Antibody variants against a Flavobacterium DUF4488 protein

The target is a DUF4488 domain-containing protein from Flavobacterium: MNFTKNIFIGILFLYITTMSSQTTTSYLETNIQQHIVNKYWSNEAGTTGKVVLYFGQNQLSTYINQKKFGSGNYYFTNISCNDSSSIFDNSKIGNSSSGNYIKTDRYCYLIEISTNLQQIRMKKSYDNKWQTFYLLNNPNLPN

The starting antibody Fv, numbered sequentially along each chain, is: VH: QVQLQESGAELVRPGASVKLSCKASGYTLTDYITNWVKQRPGQGLEWIGNIFLLLDKINYNQKFKDKATLTVDKSSNTAYIQLSSPTSEDSAVYYCTRSLRDDNYWGQGTTLTVSA VL: DIQLTQSPALMSASPGEKVTMTCSASSSVDDLYWYQQKPRSSPKPWIYLASKLYSGVPARFSGSGSGTSYSLTISSMEAEDAATYYCQQENIFRTTFGGGTKLELK

This is the structural model for those sequences.
Amino acid sequence: MNFTKNIFIGILFLYITTMSSQTTTSYLETNIQQHIVNKYWSNEAGTTGKVVLYFGQNQLSTYINQKKFGSGNYYFTNISCNDSSSIFDNSKIGNSSSGNYIKTDRYCYLIEISTNLQQIRMKKSYDNKWQTFYLLNNPNLPN
Amino acid sequence: QVQLQESGAELVRPGASVKLSCKASGYTLTDYITNWVKQRPGQGLEWIGNIFLLLDKINYNQKFKDKATLTVDKSSNTAYIQLSSPTSEDSAVYYCTRSLRDDNYWGQGTTLTVSA
Amino acid sequence: DIQLTQSPALMSASPGEKVTMTCSASSSVDDLYWYQQKPRSSPKPWIYLASKLYSGVPARFSGSGSGTSYSLTISSMEAEDAATYYCQQENIFRTTFGGGTKLELK
Repeated sequence: MNFTKNIFIGILFLYITTMSSQTTTSYLETNIQQHIVNKYWSNEAGTTGKVVLYFGQNQLSTYINQKKFGSGNYYFTNISCNDSSSIFDNSKIGNSSSGNYIKTDRYCYLIEISTNLQQIRMKKSYDNKWQTFYLLNNPNLPN
Repeated sequence: QVQLQESGAELVRPGASVKLSCKASGYTLTDYITNWVKQRPGQGLEWIGNIFLLLDKINYNQKFKDKATLTVDKSSNTAYIQLSSPTSEDSAVYYCTRSLRDDNYWGQGTTLTVSA
Repeated sequence: DIQLTQSPALMSASPGEKVTMTCSASSSVDDLYWYQQKPRSSPKPWIYLASKLYSGVPARFSGSGSGTSYSLTISSMEAEDAATYYCQQENIFRTTFGGGTKLELK
């Protein structure tokens, strides 16, 4: 009497298959900077990674292997930096502008945040390779 | 133990491209910043550039932008500097370093001589 | 990039003398390093964060300064201290060296 068991196994397999298809990360492109600034972002999930970024009011700080590497001026902008002649605009420092690009002294990054606000991803505007950083709560990092 | 082992002395003719190596041991090279530094005989230290692949960063001193190309071979844990179209001005000792605060390691230097 | 100017370019000192050399920056720096270099040798890390000695550096050495003005001091010159000293700054992926101060034994 194994006929009913085969039907049950088939139903369970279908249920498992449909559940696995729901694991995707969605990203926001608008109104993102308030969720990114004044927070630490680790290159490793759930821990203080080898790289940690801190988006301050005026400066982006980088920590490498839990040591402060340095800080540089930055701002958010909605202007694409595909233009190799892009000039750093000192008047935009302090997050007085908005957008989903980060402009530093030499580089422009597209930046997006996940809908659960736990991950950001960044890439150079001319590149197809994203780098993901994870929200890090109150790390004990040296100043 | 952290060590940076540079390639041996090189003698090249002008215009013949040259590639100098820096093999790291005791750590994964791509997880750290590697700098390259030039010192001509009797002269000071000049920063050429650095490479940090964990953040996909390669930076050059503007003076060396068209002269030097920095790369890393992950499989051999080796950093490289390639010098294009060498001239007598490129005759120098070339150092690779891993420096951040209290972690500061230098290779022994590679002497490059560009013959006349 | 930040320019570093070391002074003096050349100096001499007798054993026991206090030695002070300076490193001036064109704008404020966060990290300042000092290196000692002797002929035919690679530079040796000497001081980091303006004032912290690397392991093995003699206690007669000290560093000080902040902002744009930095110094290296030897409280009492010894013969082995004859070398060239370089300052270095790091400003997030941008590094600059000073021109060096050559210290000779008088």

All structures and effects described here are computed predictions, not experimental measurements.

1. Q: What happens with heavy-chain D to E at position 31, together with heavy-chain L to N at position 54?
A: The pair is predicted to weaken binding greatly, so the starting design remains the current lead. D31 in CDR-H1 forms a salt bridge with target K50, while L54 in CDR-H2 rests against target V51. The variant has no reliable binding geometry. Either the longer acid or the loss of a hydrophobic side chain could be responsible.

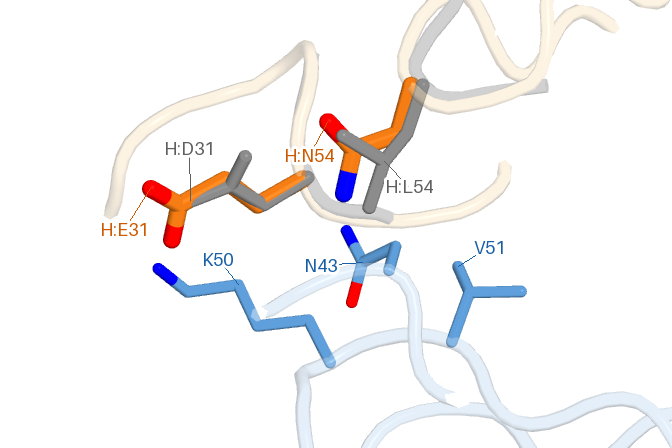
Heavy-chain D to E at position 31 and L to N at position 54, overlaid on the earlier pose near target K50 and V51, with old side chains gray, new ones orange and target residues blue. In every panel, a dashed line is a polar contact in that particular model; some don't hold up in repeat predictions, and the text doesn't count them.

2. Q: How does heavy-chain I to V at position 33 fare alongside light-chain D to A at position 30?
A: Binding is predicted to strengthen greatly, and this variant becomes the current lead. In CDR-H1, I33 touches target I64 and F69, whereas the smaller valine touches only F69. Light-chain position 30, in CDR-L1, has no consistent contact with either side chain. These contacts do not explain the gain, and neither change can claim it alone.

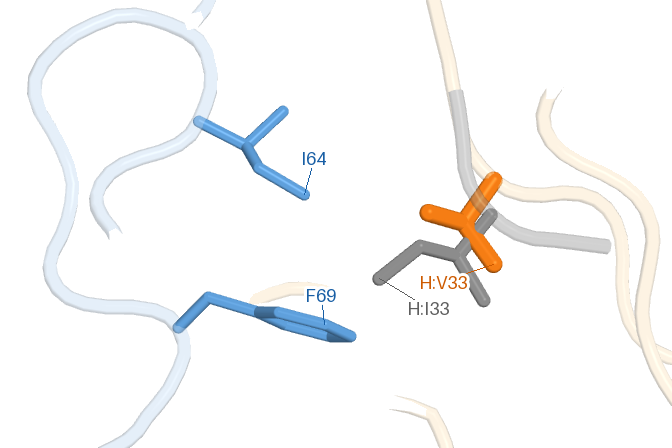
Heavy-chain I to V at position 33, beside target I64 and F69.

3. Q: What does light-chain I to L at position 92 do?
A: It is predicted to be helpful and joins the current lead. Isoleucine at this CDR-L3 position touches target S71, while leucine also reaches G70. Neighboring light-chain N91 gains a hydrogen bond to the target S71 backbone. Branching farther from its own backbone may let leucine settle better against this strand of small residues.

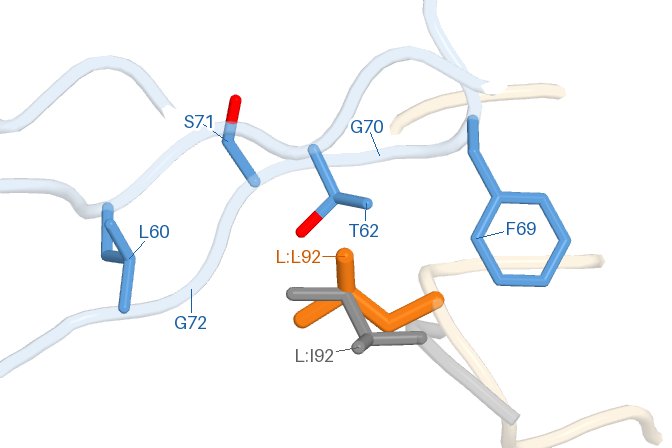
Light-chain I to L at position 92, near target F69, G70, S71 and G72.

4. Q: What about heavy-chain D to H at position 102 with light-chain L to I at position 92?
A: A large weakening is predicted, and both changes are dropped. No dependable pose emerges. Histidine removes the negative charge that pairs D102, in CDR-H3, with target K67. The light-chain change undoes the previous gain, so both may contribute.

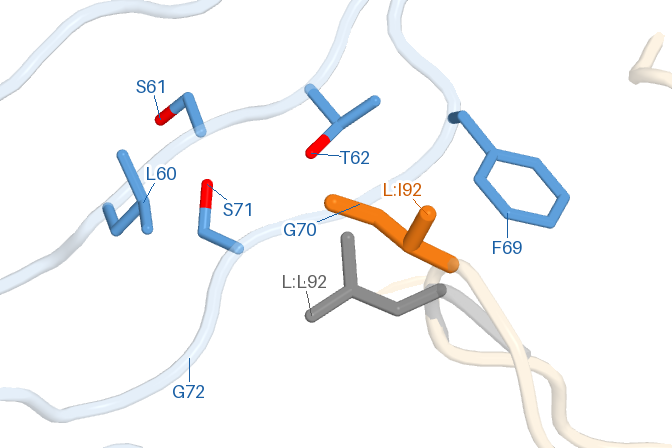
Light-chain L to I at position 92, overlaid on the earlier pose near target G70 and S71.

5. Q: What follows from heavy-chain D to L at position 31 plus heavy-chain R to M at position 101?
A: Together they are predicted to be very harmful, and the current lead stands. D31 supplies the salt bridge to target K50. R101, in CDR-H3, lies along target K67 and K68 and hydrogen-bonds to the backbone at K68 and N143. Neither hydrophobic replacement can supply those polar interactions, which may be why the variant cannot be placed with confidence.

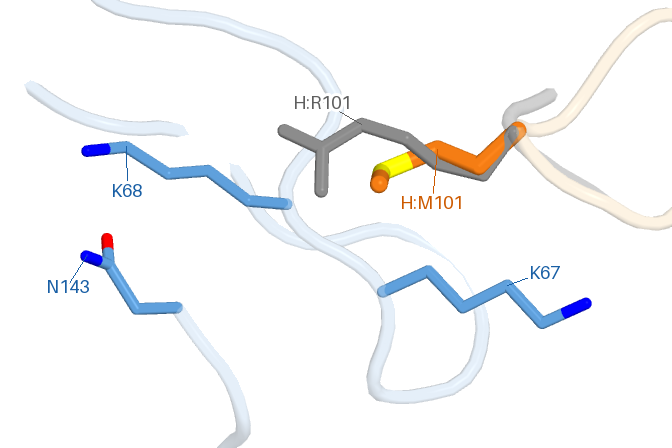
Heavy-chain R to M at position 101, overlaid on the earlier pose near target K67, K68 and N143.

6. Q: What is the effect of light-chain L to F at position 92?
A: This change is predicted to weaken binding, so leucine stays. The ring keeps target G70 and S71 and adds L60 and G72. However, hydrogen bonds from light-chain N91 to target S71 and from heavy-chain D31 to target N65 disappear, while heavy-chain I58 gains one to target Y107. The extra bulk may disturb the fit elsewhere.

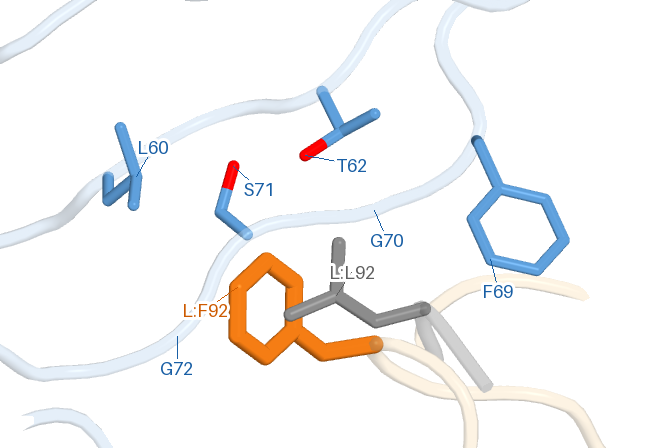
Light-chain L to F at position 92, near target L60, G70, S71 and G72.

7. Q: How does heavy-chain L to H at position 55 turn out?
A: It is predicted to be very harmful and is discarded. L55 in CDR-H2 sits against target V51 and F133, both hydrophobic strand residues. With histidine, the model finds no convincing pose. A flat, polar ring probably matches this surface poorly.

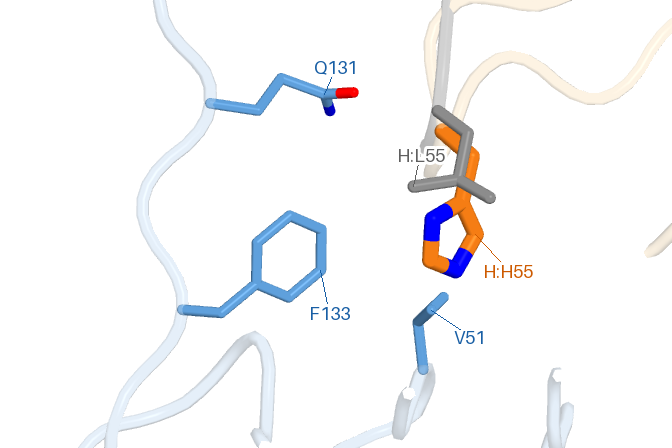
Heavy-chain L to H at position 55, overlaid on the earlier pose near target V51, Q131 and F133.

8. Q: What comes of heavy-chain R to Y at position 101 and light-chain F to H at position 93?
A: Predicted binding weakens sharply, and neither change is kept. Tyrosine replaces the flexible arginine that reaches the target backbone at K68 and N143. Histidine makes the CDR-L3 ring that touches target F69 more polar. With no trustworthy pose for the variant, the blame cannot be divided.

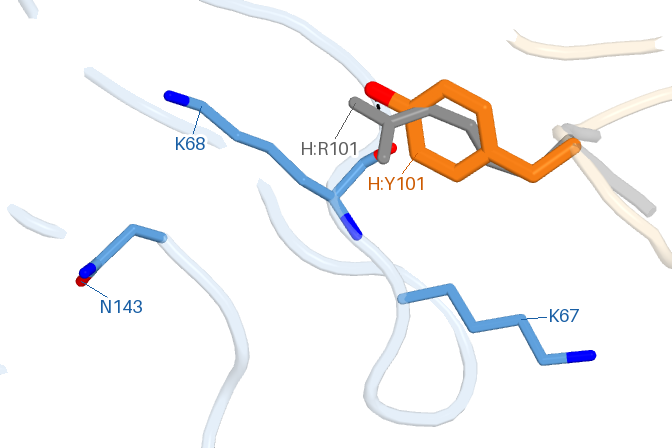
Heavy-chain R to Y at position 101, near target K67, K68 and N143.

9. Q: What does the charge reversal of heavy-chain K to D at position 57 do?
A: It is predicted to be harmless but no real improvement, so the current lead keeps lysine. K57 in CDR-H2 touches target Y107 and hydrogen-bonds to Y109, whereas aspartate forms a salt bridge with target K124. Elsewhere, heavy-chain Y32 gains a hydrogen bond to target N65, heavy-chain D31 loses one, and light-chain L92 leaves target G70 and S71. The exchanges appear to balance.

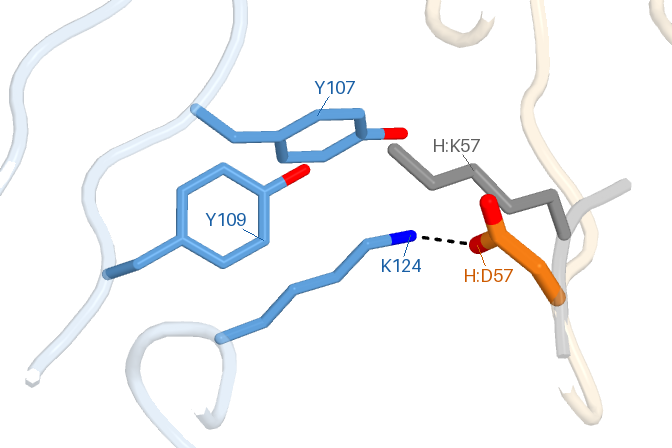
Heavy-chain K to D at position 57, among target Y107, Y109 and K124.

10. Q: How do heavy-chain L to M at position 54 and light-chain F to L at position 93 perform together?
A: The combination is predicted to weaken binding severely and is set aside. Heavy-chain L54 touches target K50 and V51, and light-chain F93 meets target F69. Both replacements are hydrophobic, yet the pose becomes uncertain. Shape may therefore matter at one or both sites.

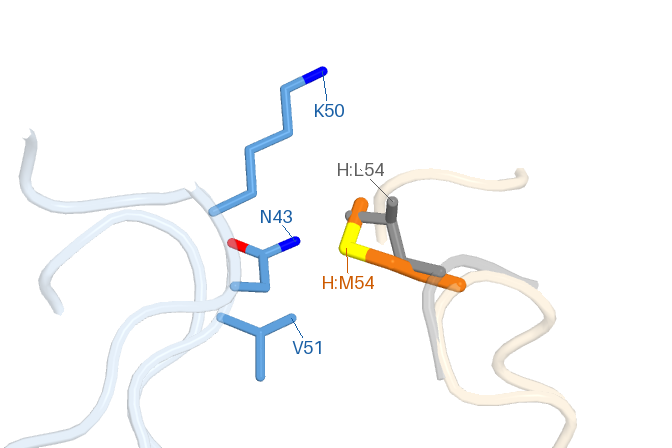
Heavy-chain L to M at position 54, near target N43, K50 and V51.

11. Q: And heavy-chain L to P at position 54?
A: Proline is predicted to be harmful, so L54 stays. Leucine's contacts with target K50 and V51 give way to glancing ones, and its backbone hydrogen bond to target Q131 is lost. The antibody shifts, gaining some contacts but pulling heavy-chain Y32 off target N65 and heavy-chain F52 off target V51. Proline's short ring and constrained backbone probably suit this loop less well.

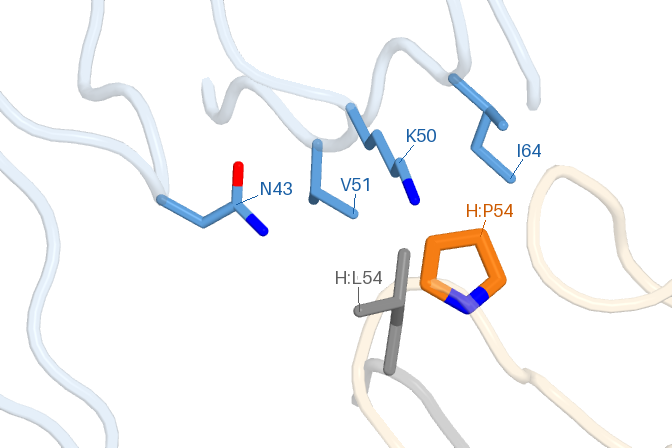
Heavy-chain L to P at position 54, near target N43, K50, V51 and I64.

12. Q: What results from heavy-chain L to I at position 55?
A: The prediction is for much weaker binding, and the current lead is unchanged. Isoleucine keeps target V51 but no longer reaches F133, and neighboring heavy-chain L54 loses its backbone hydrogen bond to target Q131. Since the side chains are isomers, the position of the branch seems to matter.

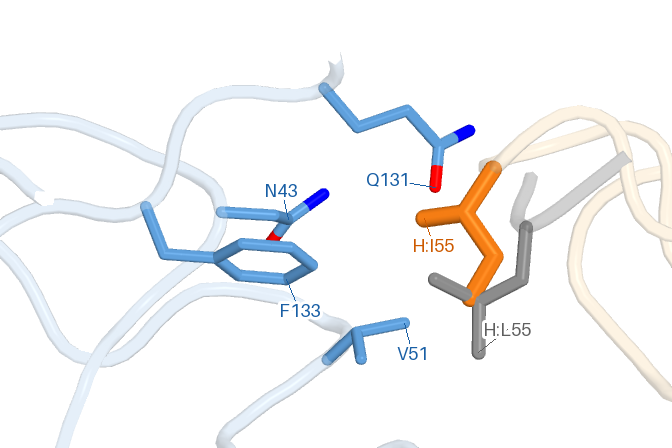
Heavy-chain L to I at position 55, near target V51, Q131 and F133.

13. Q: What happens with heavy-chain Y to K at position 32?
A: This change is predicted to be very harmful and is not retained. The CDR-H1 tyrosine rests against N65 in a target loop, and the lysine variant yields no credible pose. Losing the ring may be costly, as may adding positive charge near a lysine-rich target surface.

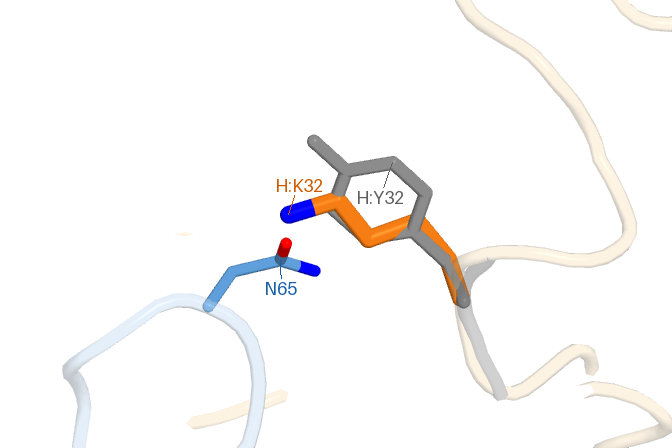
Heavy-chain Y to K at position 32, overlaid on the earlier pose beside target N65.

14. Q: How does heavy-chain D to S at position 102 compare?
A: Serine is predicted to weaken binding greatly, so aspartate stays. The salt bridge to target K67 becomes a hydrogen bond from a neutral side chain. This suggests that the negative charge itself matters, consistent with the earlier variant carrying histidine here.

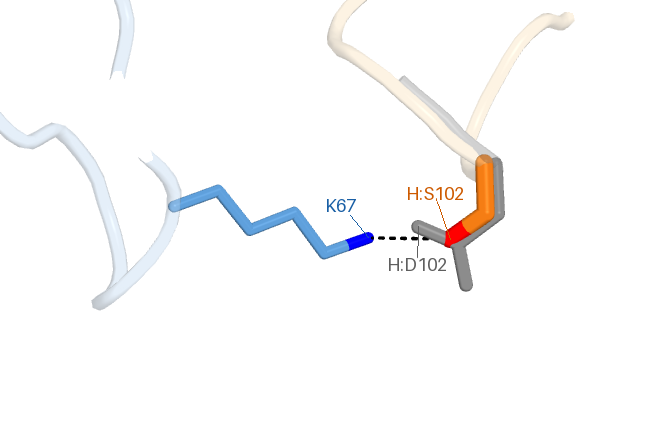
Heavy-chain D to S at position 102, beside target K67.

15. Q: What about heavy-chain L to F at position 55?
A: It is predicted to be strongly harmful, and leucine is kept. Phenylalanine preserves contact with target V51 and F133 and adds Q131. Heavy-chain D31 loses its backbone hydrogen bond to target N65, but that also happens harmlessly in variant 9. The contacts leave the large loss unexplained, though the ring may fit awkwardly.

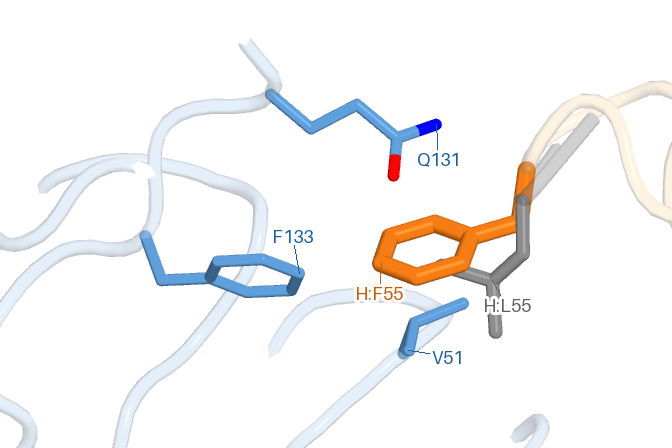
Heavy-chain L to F at position 55, near target V51, Q131 and F133.

16. Q: What do heavy-chain V to M at position 33 and heavy-chain L to Y at position 55 do together?
A: They are predicted to weaken binding greatly, and both are dropped. Larger side chains replace the valine against target F69 and the leucine against target V51 and F133, leaving no well-defined pose. Crowding is plausible, and the other rings at position 55 also fare badly, but methionine's share is unknown.

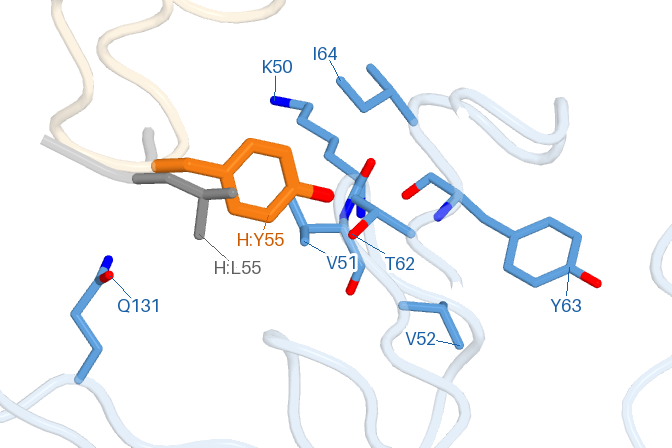
Heavy-chain L to Y at position 55, overlaid on the earlier pose near target V51, I64 and Q131.

17. Q: What is the effect of heavy-chain L to T at position 100 with light-chain R to L at position 94?
A: The pair is predicted to strengthen binding and enters the current lead. In CDR-H3, threonine gives up leucine's contacts with target I64 and K67, but still touches F69 and hydrogen-bonds to its backbone. In CDR-L3, leucine removes a positive charge close to target R106 and lies against R106 and Y107. The antibody shifts: heavy-chain Y60 gains a backbone hydrogen bond to target R106, while those to target K68, S71 and Q131 from heavy-chain R101, light-chain N91 and heavy-chain L54 are lost. The new hydrogen bonds, the relieved repulsion or both could explain the gain.

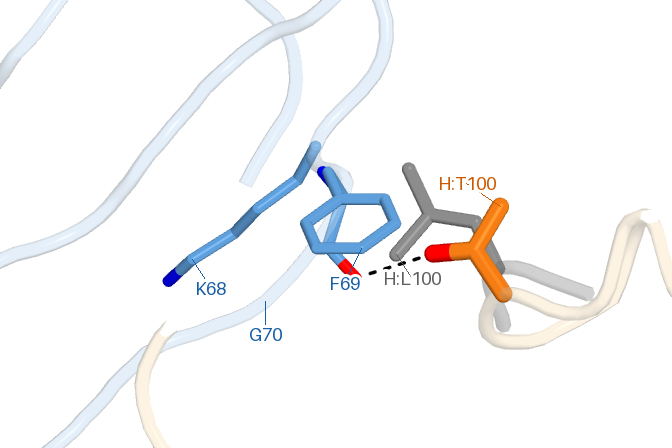
Heavy-chain L to T at position 100, near target K68, F69 and G70, with the old binder overlaid on the new pose.

The best design overall is variant 17, predicted to bind much more strongly than the start. It carries heavy-chain V33 and T100 and light-chain A30, L92 and L94: VH: QVQLQESGAELVRPGASVKLSCKASGYTLTDYVTNWVKQRPGQGLEWIGNIFLLLDKINYNQKFKDKATLTVDKSSNTAYIQLSSPTSEDSAVYYCTRSTRDDNYWGQGTTLTVSA VL: DIQLTQSPALMSASPGEKVTMTCSASSSVADLYWYQQKPRSSPKPWIYLASKLYSGVPARFSGSGSGTSYSLTISSMEAEDAATYYCQQENLFLTTFGGGTKLELK

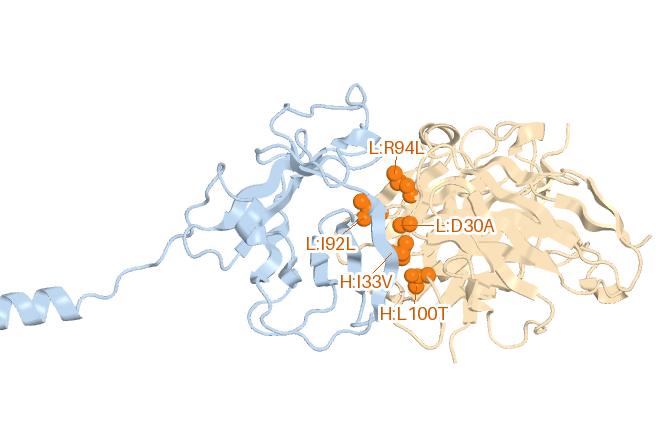
The whole final complex, with the target pale blue, the binder pale orange and side chains that differ from the start as orange spheres.

What does this target want from a binder? The predictions favor hydrophobic side chains of particular shapes, supported by acids facing its lysines. The clearest preferences are heavy-chain L55 against target V51 and F133, D102 opposite target K67, and Y32 beside target N65. Heavy-chain L54 is also favored over proline. Heavy-chain D31 and D103 add salt bridges to target K50 and K67, though neither is tested alone.

Target F69 is surrounded by heavy-chain V33 and T100 and light-chain F93, while light-chain L94 offers an uncharged surface to target R106 and Y107. Support for these choices comes only from paired changes. At light-chain position 92, which ends up against target L60, G72 and T104, leucine is favored over isoleucine and phenylalanine. Heavy-chain position 57 accepts either lysine or aspartate.

The predictions argue against rings or isoleucine at heavy-chain position 55, lysine at heavy-chain position 32, and removing the charge at heavy-chain position 102. They also warn against enlarging a side chain merely to touch more of the target, since phenylalanine adds contacts at heavy-chain position 55 and light-chain position 92 yet weakens predicted binding at both.